Interviewer: The target is the DUF3800 domain-containing protein from Frondihabitans sp. PAMC 28766: MPKRRVFIDETKAREYLLVAAIIPSHGTDRARQAMRTLLLRGQPRVHMKKESDSRRRKVLSVIAEIQPLVVIYRAGAPHRTDLIRREKCLRAIARDLLADGETHLFIETDETLIRRDRQCLVDALHGAAPTATYEHRTAAAEPLLSIPDAVAWAWARGGDWRRRIEGVVHTAVDV

The starting minibinder is: MRKIIVSLRLFYNPDSGNYYAEIELRPEGGGFTSFHLFRLDTSDPEEAEKISERKLEKLVKEFRERI

The predicted pose of the binder on its target:
């Protein structure tokens, strides 16, 4: 079993961010249960863009209790497209988080990007890691993918929203 | 029982002197995709095939338990 699991999500609303939430593998079941308790009846996933402010505050409070370790990867103006920004962020994640072979990575599924993500991660890792595992999942199937979604949303909004989760953000990295 | 679609690719990296196996698993009809990269610790293509096949068999068994 890998020592840690990493859950990533992309946001492009204000600046390009790829947000990585790191949780020790032994803590993921408890964290998943906590995220499931946030689901309303019939709701397939928590998605911050679609939540009320009251719900958003509750979601961020639960995430603060879970205490994931979050790294924010920022890609700015030097990169020509969001596809390139995504690639640079994924390469940085591979180097920083996957190279020791003790991390299982979870990426929210975008079916148009599965092959591109695969090529990017393979290229970044093939000379470095003895093994690497990653999966594309939906947040409906893997509730922990809502953590980077919520952190990305709150960070991008700034102000009080950012203050509510900045205690879990270890660093922000410019790629 | 849902079929598991697999992809196995071997490649050699001259910088490390090792073969690598890329293994992708996904359920037929969609869902999550699991991807695995292994350094096989060999420069012999026949040994690399044997090692990669053993790893594929183990991964398929584990993946079936998850779907």
């Amino acid at each position: 079993m890998p020592k840690r699991r990493v859950f990533i999500d992309e946001t492009k609303a204000r600046e390009y961010l790829l947000v990585a939430a790191i949780i020790p593998s032994h803590g993921t079941d408890r964290a998943r249960q906590a995220m499931r308790t946030l689901l309303l009846r019939g709701q397939p996933r928590v998605h911050m863009k679609k939540e009320s402010d009251s719900r958003r505050r509750k979601v961020l409070s639960v995430i603060a209790e879970i205490q994931p370790l979050v790294v924010i990867y920022r890609a700015g103006a030097p990169h020509r497209t969001d596809l390139i920004r995504r690639e640079k962020c994924l390469r940085a994640i591979a180097r920083d988080l996957l190279a020791d072979g003790e991390t299982h990575l979870f990426i929210e599924t975008d079916e148009t990007l599965i092959r591109r993500d695969r090529q990017c991660l393979v290229d970044a890792l093939h000379g470095a890691a003895p093994t690497a595992t990653y999966e594309h999942r939906t947040a409906a199937a893997e509730p922990l993918l809502s953590i980077p979604d919520a952190v990305a949303w709150a960070w991008a909004r700034g102000g009080d929203w950012r203050r509510r989760i900045e205690g879990v953000v270890h660093t922000a990295v410019d790629v | 029982m849902r079929k598991i679609i697999v992809s196995l690719r071997l490649f050699y990296n001259p910088d490390s002197g090792n073969y690598y196996a890329e293994i992708e698993l996904r359920p037929e009809g969609g869902g999550f995709t699991s991807f695995h990269l292994f350094r096989l610790d060999t420069s012999d293509p026949e040994e690399a095939e044997k090692i990669s096949e053993r790893k594929l068999e183990k991964l398929v068994k584990e993946f079936r338990e998850r779907i």

Designer: Every structure and every effect on binding here is a computational prediction, not a measurement.

Interviewer: If we swap in F35→Q/F38→S, both in the binder's third strand, does it hold onto the target any differently?

Designer: The starting design has no reliable pose, so neither phenylalanine has contacts I can name. The predicted hold weakens. The variant cannot be placed reliably either, which leaves the loss unexplained.

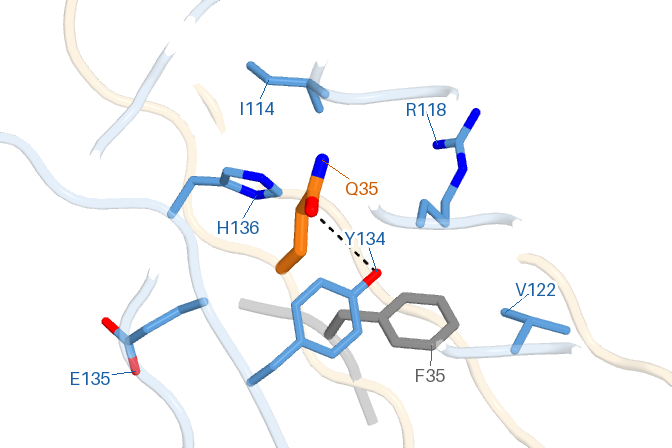
Binder F35→Q with target R118, V122 and Y134, showing the old side chain in gray, the new one in orange and target residues in blue. Here and below, any dashes link polar atoms that lie close in one sampled model; a bond that most other predictions lack is treated as absent in the text.

Interviewer: How does N13→A/F32→K affect recognition of the target?

Designer: Binder N13 is in the first strand and F32 in a loop, with their partners uncertain. Predicted recognition suffers. The pose stays unsettled, so I cannot separate the effect of trimming an amide from that of adding a charge.

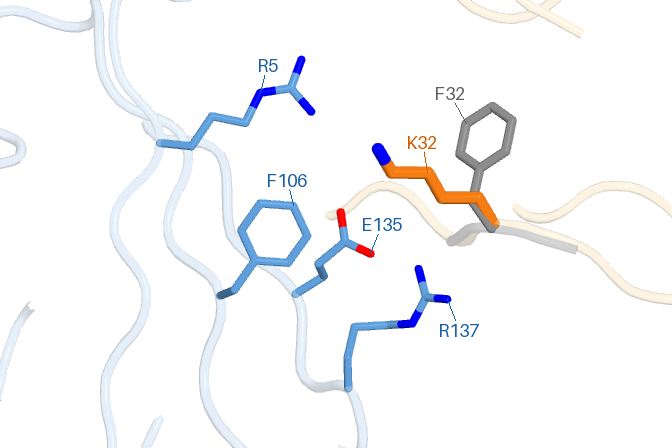
Binder F32→K with target F106, E135 and R137, the old binder overlaid on the new pose.

Interviewer: Consider E24→A/R66→N. Does it raise, lower or preserve binding?

Designer: These remove charges from the binder's second strand and helix, where no contacts are established. The pair lowers predicted binding, again without a trustworthy pose to explain why. The starting design remains our reference.

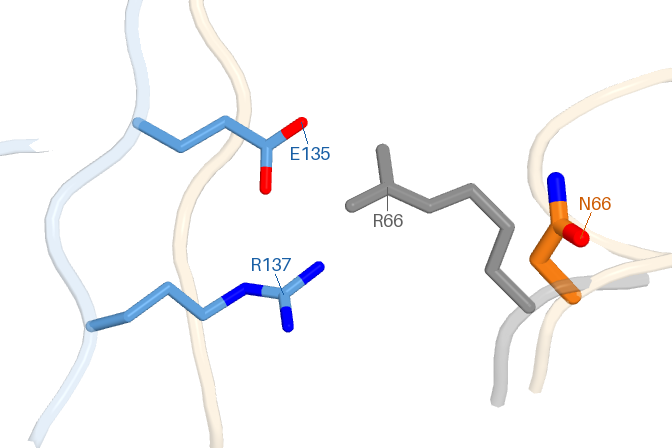
Binder R66→N with target E135 and R137.

Interviewer: Should I expect F35→N alone to leave binding intact, or change it?

Designer: This replaces the third-strand phenylalanine, whose contacts are unknown, with a small amide. Predicted binding changes for the better, and this becomes the reference. A credible pose appears, with binder N35 resting against target Y134 and their backbones hydrogen-bonded. A smaller side chain may let the two strands pair. Glutamine came with a second substitution, so its own effect is unknown.

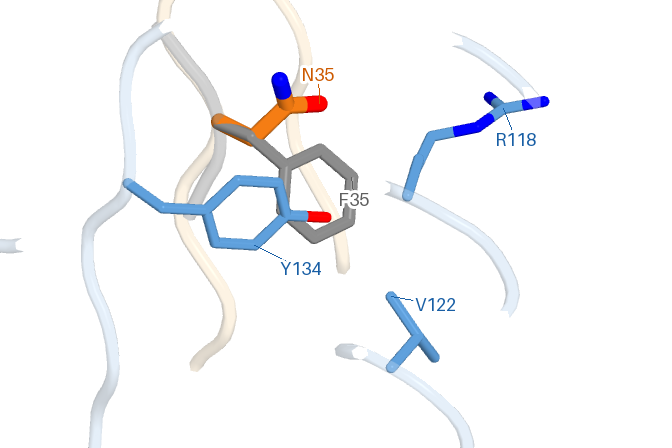
Binder F35→N with target R118, V122 and Y134.

Interviewer: Is the N13→A/S16→Y variant predicted to be the better binder?

Designer: Binder N13 touches and hydrogen-bonds to target H126, while S16, in a loop, has no consistent partner. The variant is predicted worse. A13 still touches H126 but loses the bond, Y16 meets target G127, and binder E22 gains a hydrogen bond to target Y134. Losing the amide may outweigh those gains, though neither substitution is isolated.

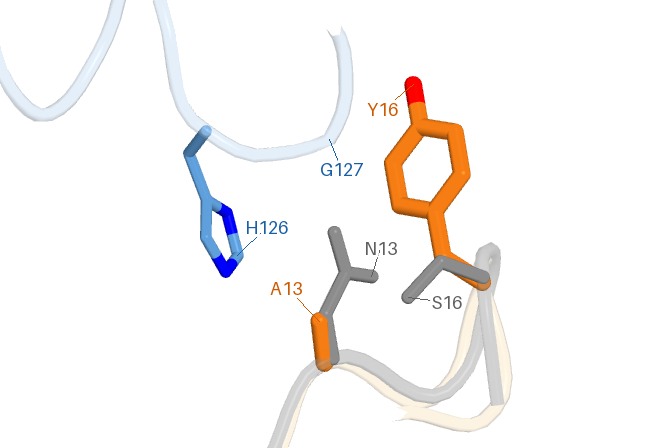
Binder N13→A/S16→Y with target H126 and G127.

Interviewer: Where does Y20→F stand relative to the reference?

Designer: Binder Y20, in the second strand, lies against target H126. The variant is predicted far behind, and its pose becomes unreliable. Only a hydroxyl is removed, and it had no identified hydrogen bond to the target, so the contacts do not explain such a large loss.

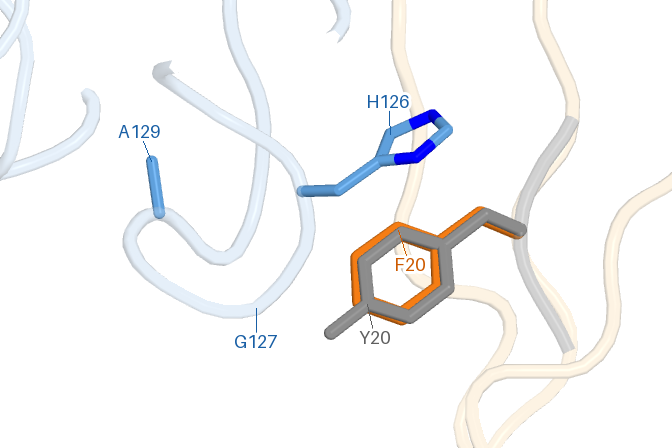
Binder Y20→F with target H126, G127 and A129.

Interviewer: With S16→Y/E53→R swapped in, does the binder hold on any differently?

Designer: Neither S16 in the loop nor E53 in the helix consistently reaches the target. The variant is predicted to hold on better, and both substitutions carry forward. Y16 settles against target A128, while R53 makes no lasting contact. Binder S7 gains a hydrogen bond to target R118, and L37 packs against target A132. Binder F11 and N13 stop packing against target H126, though N13 bonds to its backbone. The added ring may help, but the charge reversal could also act indirectly.

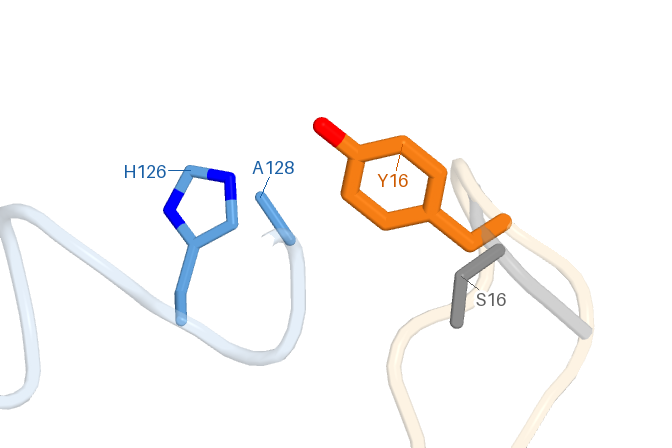
Binder S16→Y with target H126 and A128.

Interviewer: Help me understand what F32→H does to recognition.

Designer: The binder's F32 ring leans on target R137. Predicted recognition suffers badly. H32 keeps that contact and adds a hydrogen bond, but binder S7 and N13 lose their bonds to target R118 and H126, and Y16 shifts from target A128 to H126. Those distant changes might contribute, but nothing local explains the drop.

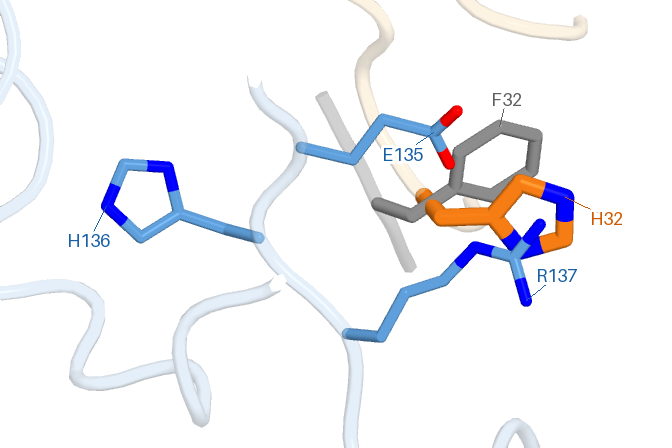
Binder F32→H with target E135, H136 and R137.

Interviewer: Take F38→I/F63→Y. Is binding raised, lowered or preserved?

Designer: Binder F38 rests on target T131, while F63, in the helix, has no regular target partner. Predicted binding is lowered. I38 only grazes target P130 and T131, and Y63 adds no contact. Binder T33 loses its backbone pairing with target H136, S7 loses its bond to target R118, and F32 replaces S34 against target E135. The ring at 38 may help seat the strand, although the helix substitution could share the blame.

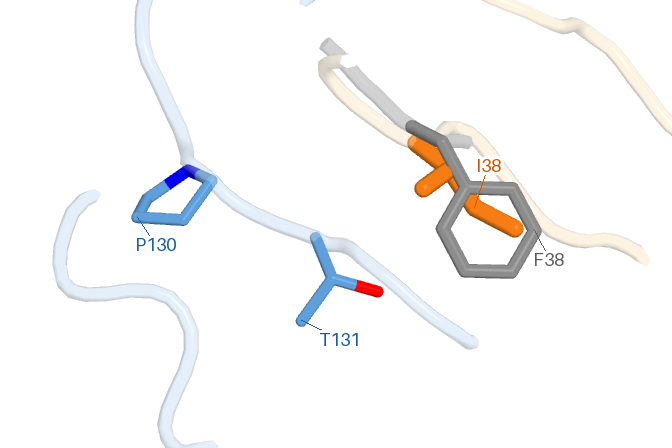
Binder F38→I with target P130 and T131.

Interviewer: Would H36→Y leave binding intact, or change it?

Designer: Binder H36, in the third strand, touches target T133 and hydrogen-bonds to it. The predicted change is much for the worse, and no dependable pose remains. Tyrosine is longer and carries its polar group farther out, so it probably cannot reproduce histidine's fit against the small threonine.

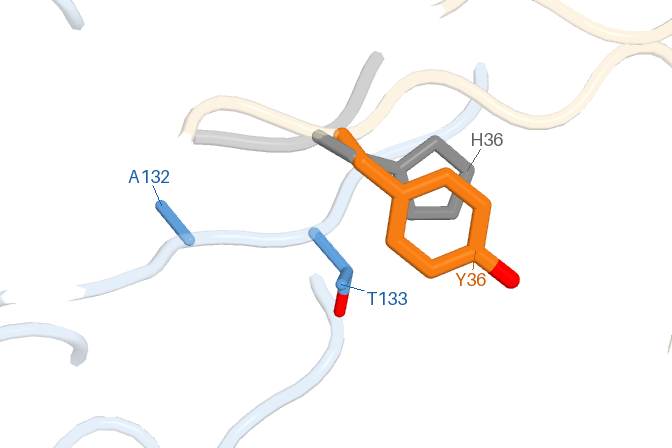
Binder H36→Y with target A132 and T133.

Interviewer: Is F32→H/S34→T predicted to bind better than the reference?

Designer: Binder F32 contacts target R137, and S34, in the third strand, contacts target E135. Yes, it is predicted better and becomes the reference. H32 stays against R137, and T34 hydrogen-bonds to E135. Binder Y20 now meets target V122 and L125, while the S7, N13 and Y16 changes seen with F32→H recur. Since histidine alone fared much worse, S34→T makes the difference in this pairing. Threonine's branched side chain suits a strand and may aim its hydroxyl at the carboxylate.

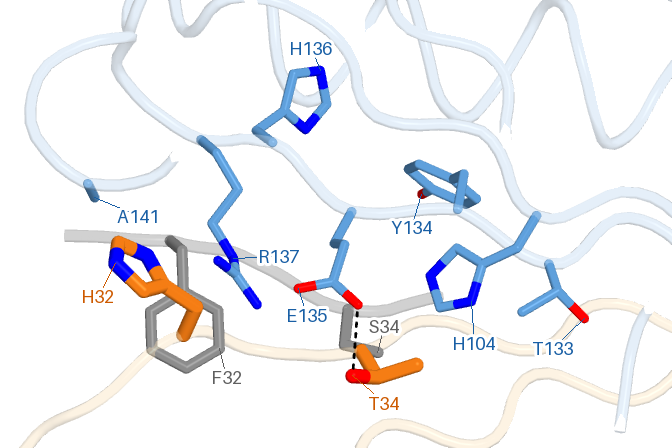
Binder F32→H/S34→T with target residues including H104, E135 and R137.

Interviewer: Where does R39→L stand against that reference?

Designer: Binder R39, in the third strand, touches target L125, H126 and P130, hydrogen-bonds to the L125 backbone, and pairs its own backbone with P130. The variant is predicted to fall behind. Leucine keeps the pairing and the packing with L125 and P130, but loses H126 and the bond to L125. Arginine's reach and ability to donate hydrogen bonds seem to matter here.

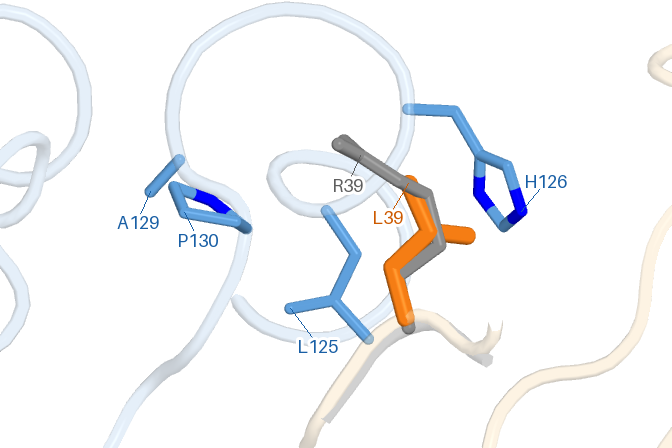
Binder R39→L with target L125, H126 and P130.

Interviewer: If we put in L37→F, does the hold change?

Designer: From the third strand, binder L37 nestles among target L121, V122, L125, A132 and Y134, pairing its backbone with A132. The predicted hold weakens greatly. F37 keeps the pairing and adds a backbone hydrogen bond to target T131, but packs only against L125 and H126. Binder Y16 and Y20 lose their packing, while S7, R9 and F11 find contacts on the target helix. The ring appears too bulky for the hydrophobic pocket between helix and strand, shifting the binder.

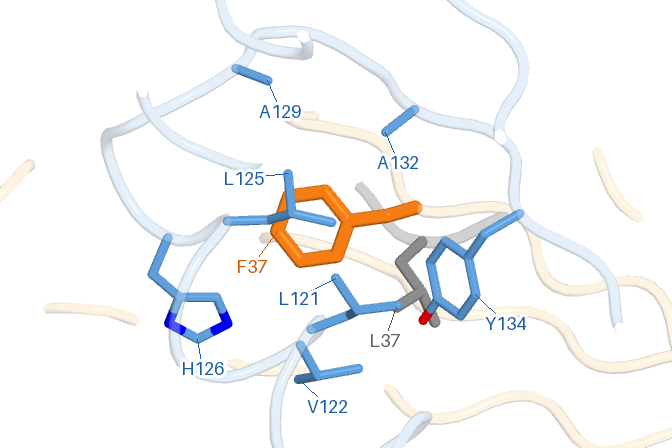
Binder L37→F with target L121, V122, L125, H126, A132 and Y134.

Interviewer: What effect does Y20→F/P45→A have on recognition?

Designer: Binder Y20 lies on target V122 and L125, while P45, in the helix, has no stable target contact. Predicted recognition looks essentially the same, so the reference stays. F20 keeps both partners and A45 gains none. The hydroxyl may be dispensable now that the ring faces hydrophobic residues instead of target H126, though P45→A could be masking a cost.

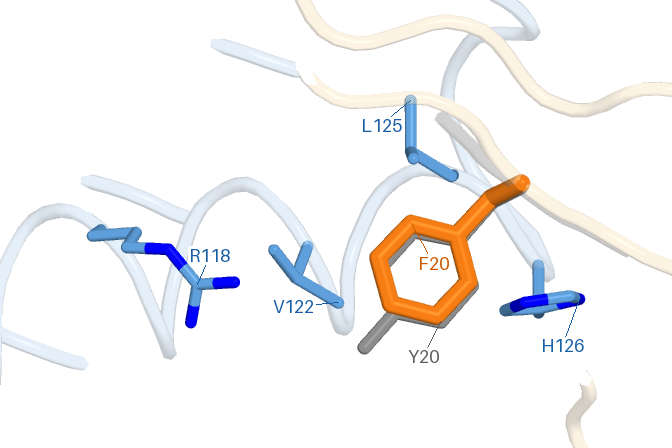
Binder Y20→F with target R118, V122, L125 and H126.

Interviewer: Consider H32→D. Does it raise, lower or preserve binding?

Designer: Binder H32 sits against target R137. The substitution sharply lowers predicted binding. D32 forms a salt bridge with R137, and binder F11 gains contact with target V122, but the aspartate also lies near the negative target E135. Repulsion, perhaps together with losing the ring, probably outweighs the salt bridge.

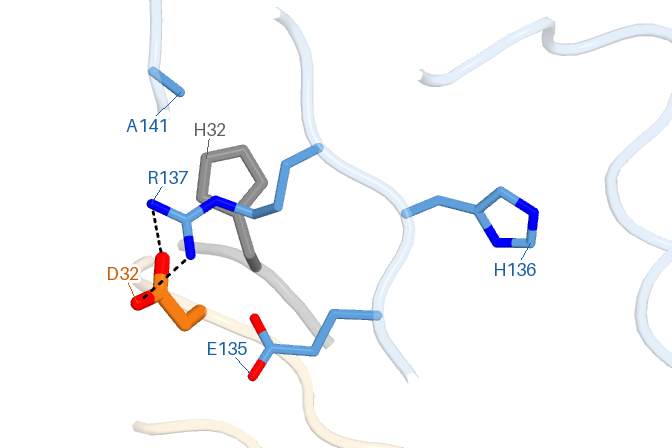
Binder H32→D with target E135, H136 and R137.

Interviewer: Should I expect L10→V/Y20→F to leave binding intact?

Designer: Binder L10, in the first strand, has no persistent target contact, while Y20 touches target V122 and L125. Predicted binding changes greatly for the worse. V10 gains no partner, and F20 keeps only V122. Shortening L10 may disturb the binder's own packing, but Y20→F has also hurt alone, so I cannot assign the loss to either.

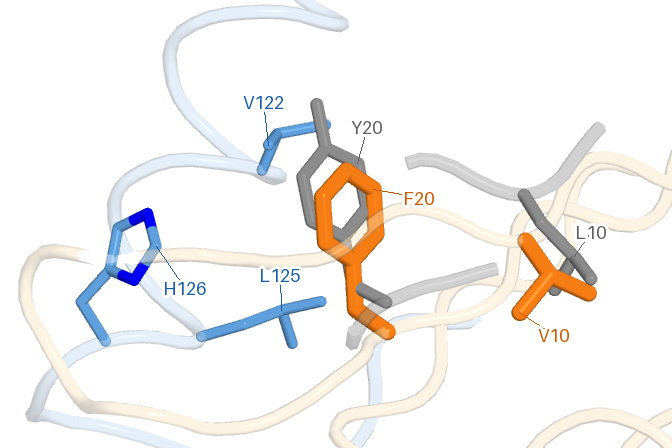
Binder L10→V/Y20→F with target V122, L125 and H126.

Interviewer: Which design comes out best overall?

Designer: The one carrying S16→Y/F32→H/S34→T/F35→N/E53→R, which has a confidently modelled interface and is predicted to bind far better than the start: MRKIIVSLRLFYNPDYGNYYAEIELRPEGGGHTTNHLFRLDTSDPEEAEKISRRKLEKLVKEFRERI

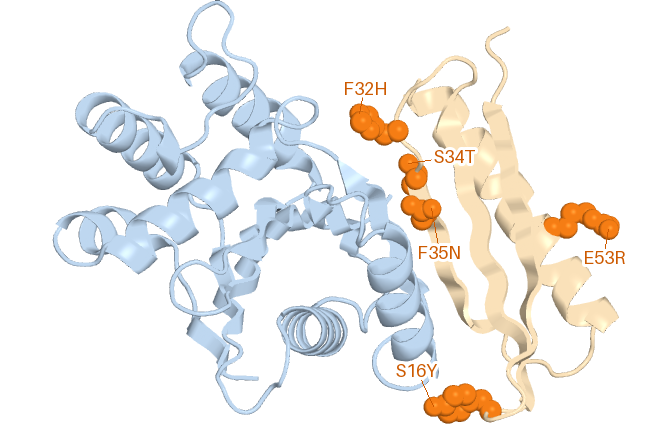
The whole final complex, with the target in pale blue, the binder in pale orange and side chains that differ from the start as orange spheres.

Interviewer: What does this target want from a binder?

Designer: The predictions favor a strand whose backbone pairs with target Y134, A132 and P130 through binder positions 35, 37 and 39. Along it, they favor threonine at 34 to bond with target E135, a small amide at 35, histidine at 36 against target T133, and leucine at 37 in the hydrophobic pocket. An aromatic ring probably suits 38, and arginine at 39 reaches the target L125 backbone.

Around that strand, they favor binder rings at 16 and 20 against the target helix, with tyrosine the safer choice at 20. A ring also suits 32, beside target R137, though histidine is favored only together with T34. They argue against larger rings at 36 or 37, a purely hydrophobic side chain at 39, and a negative charge at 32 next to target E135.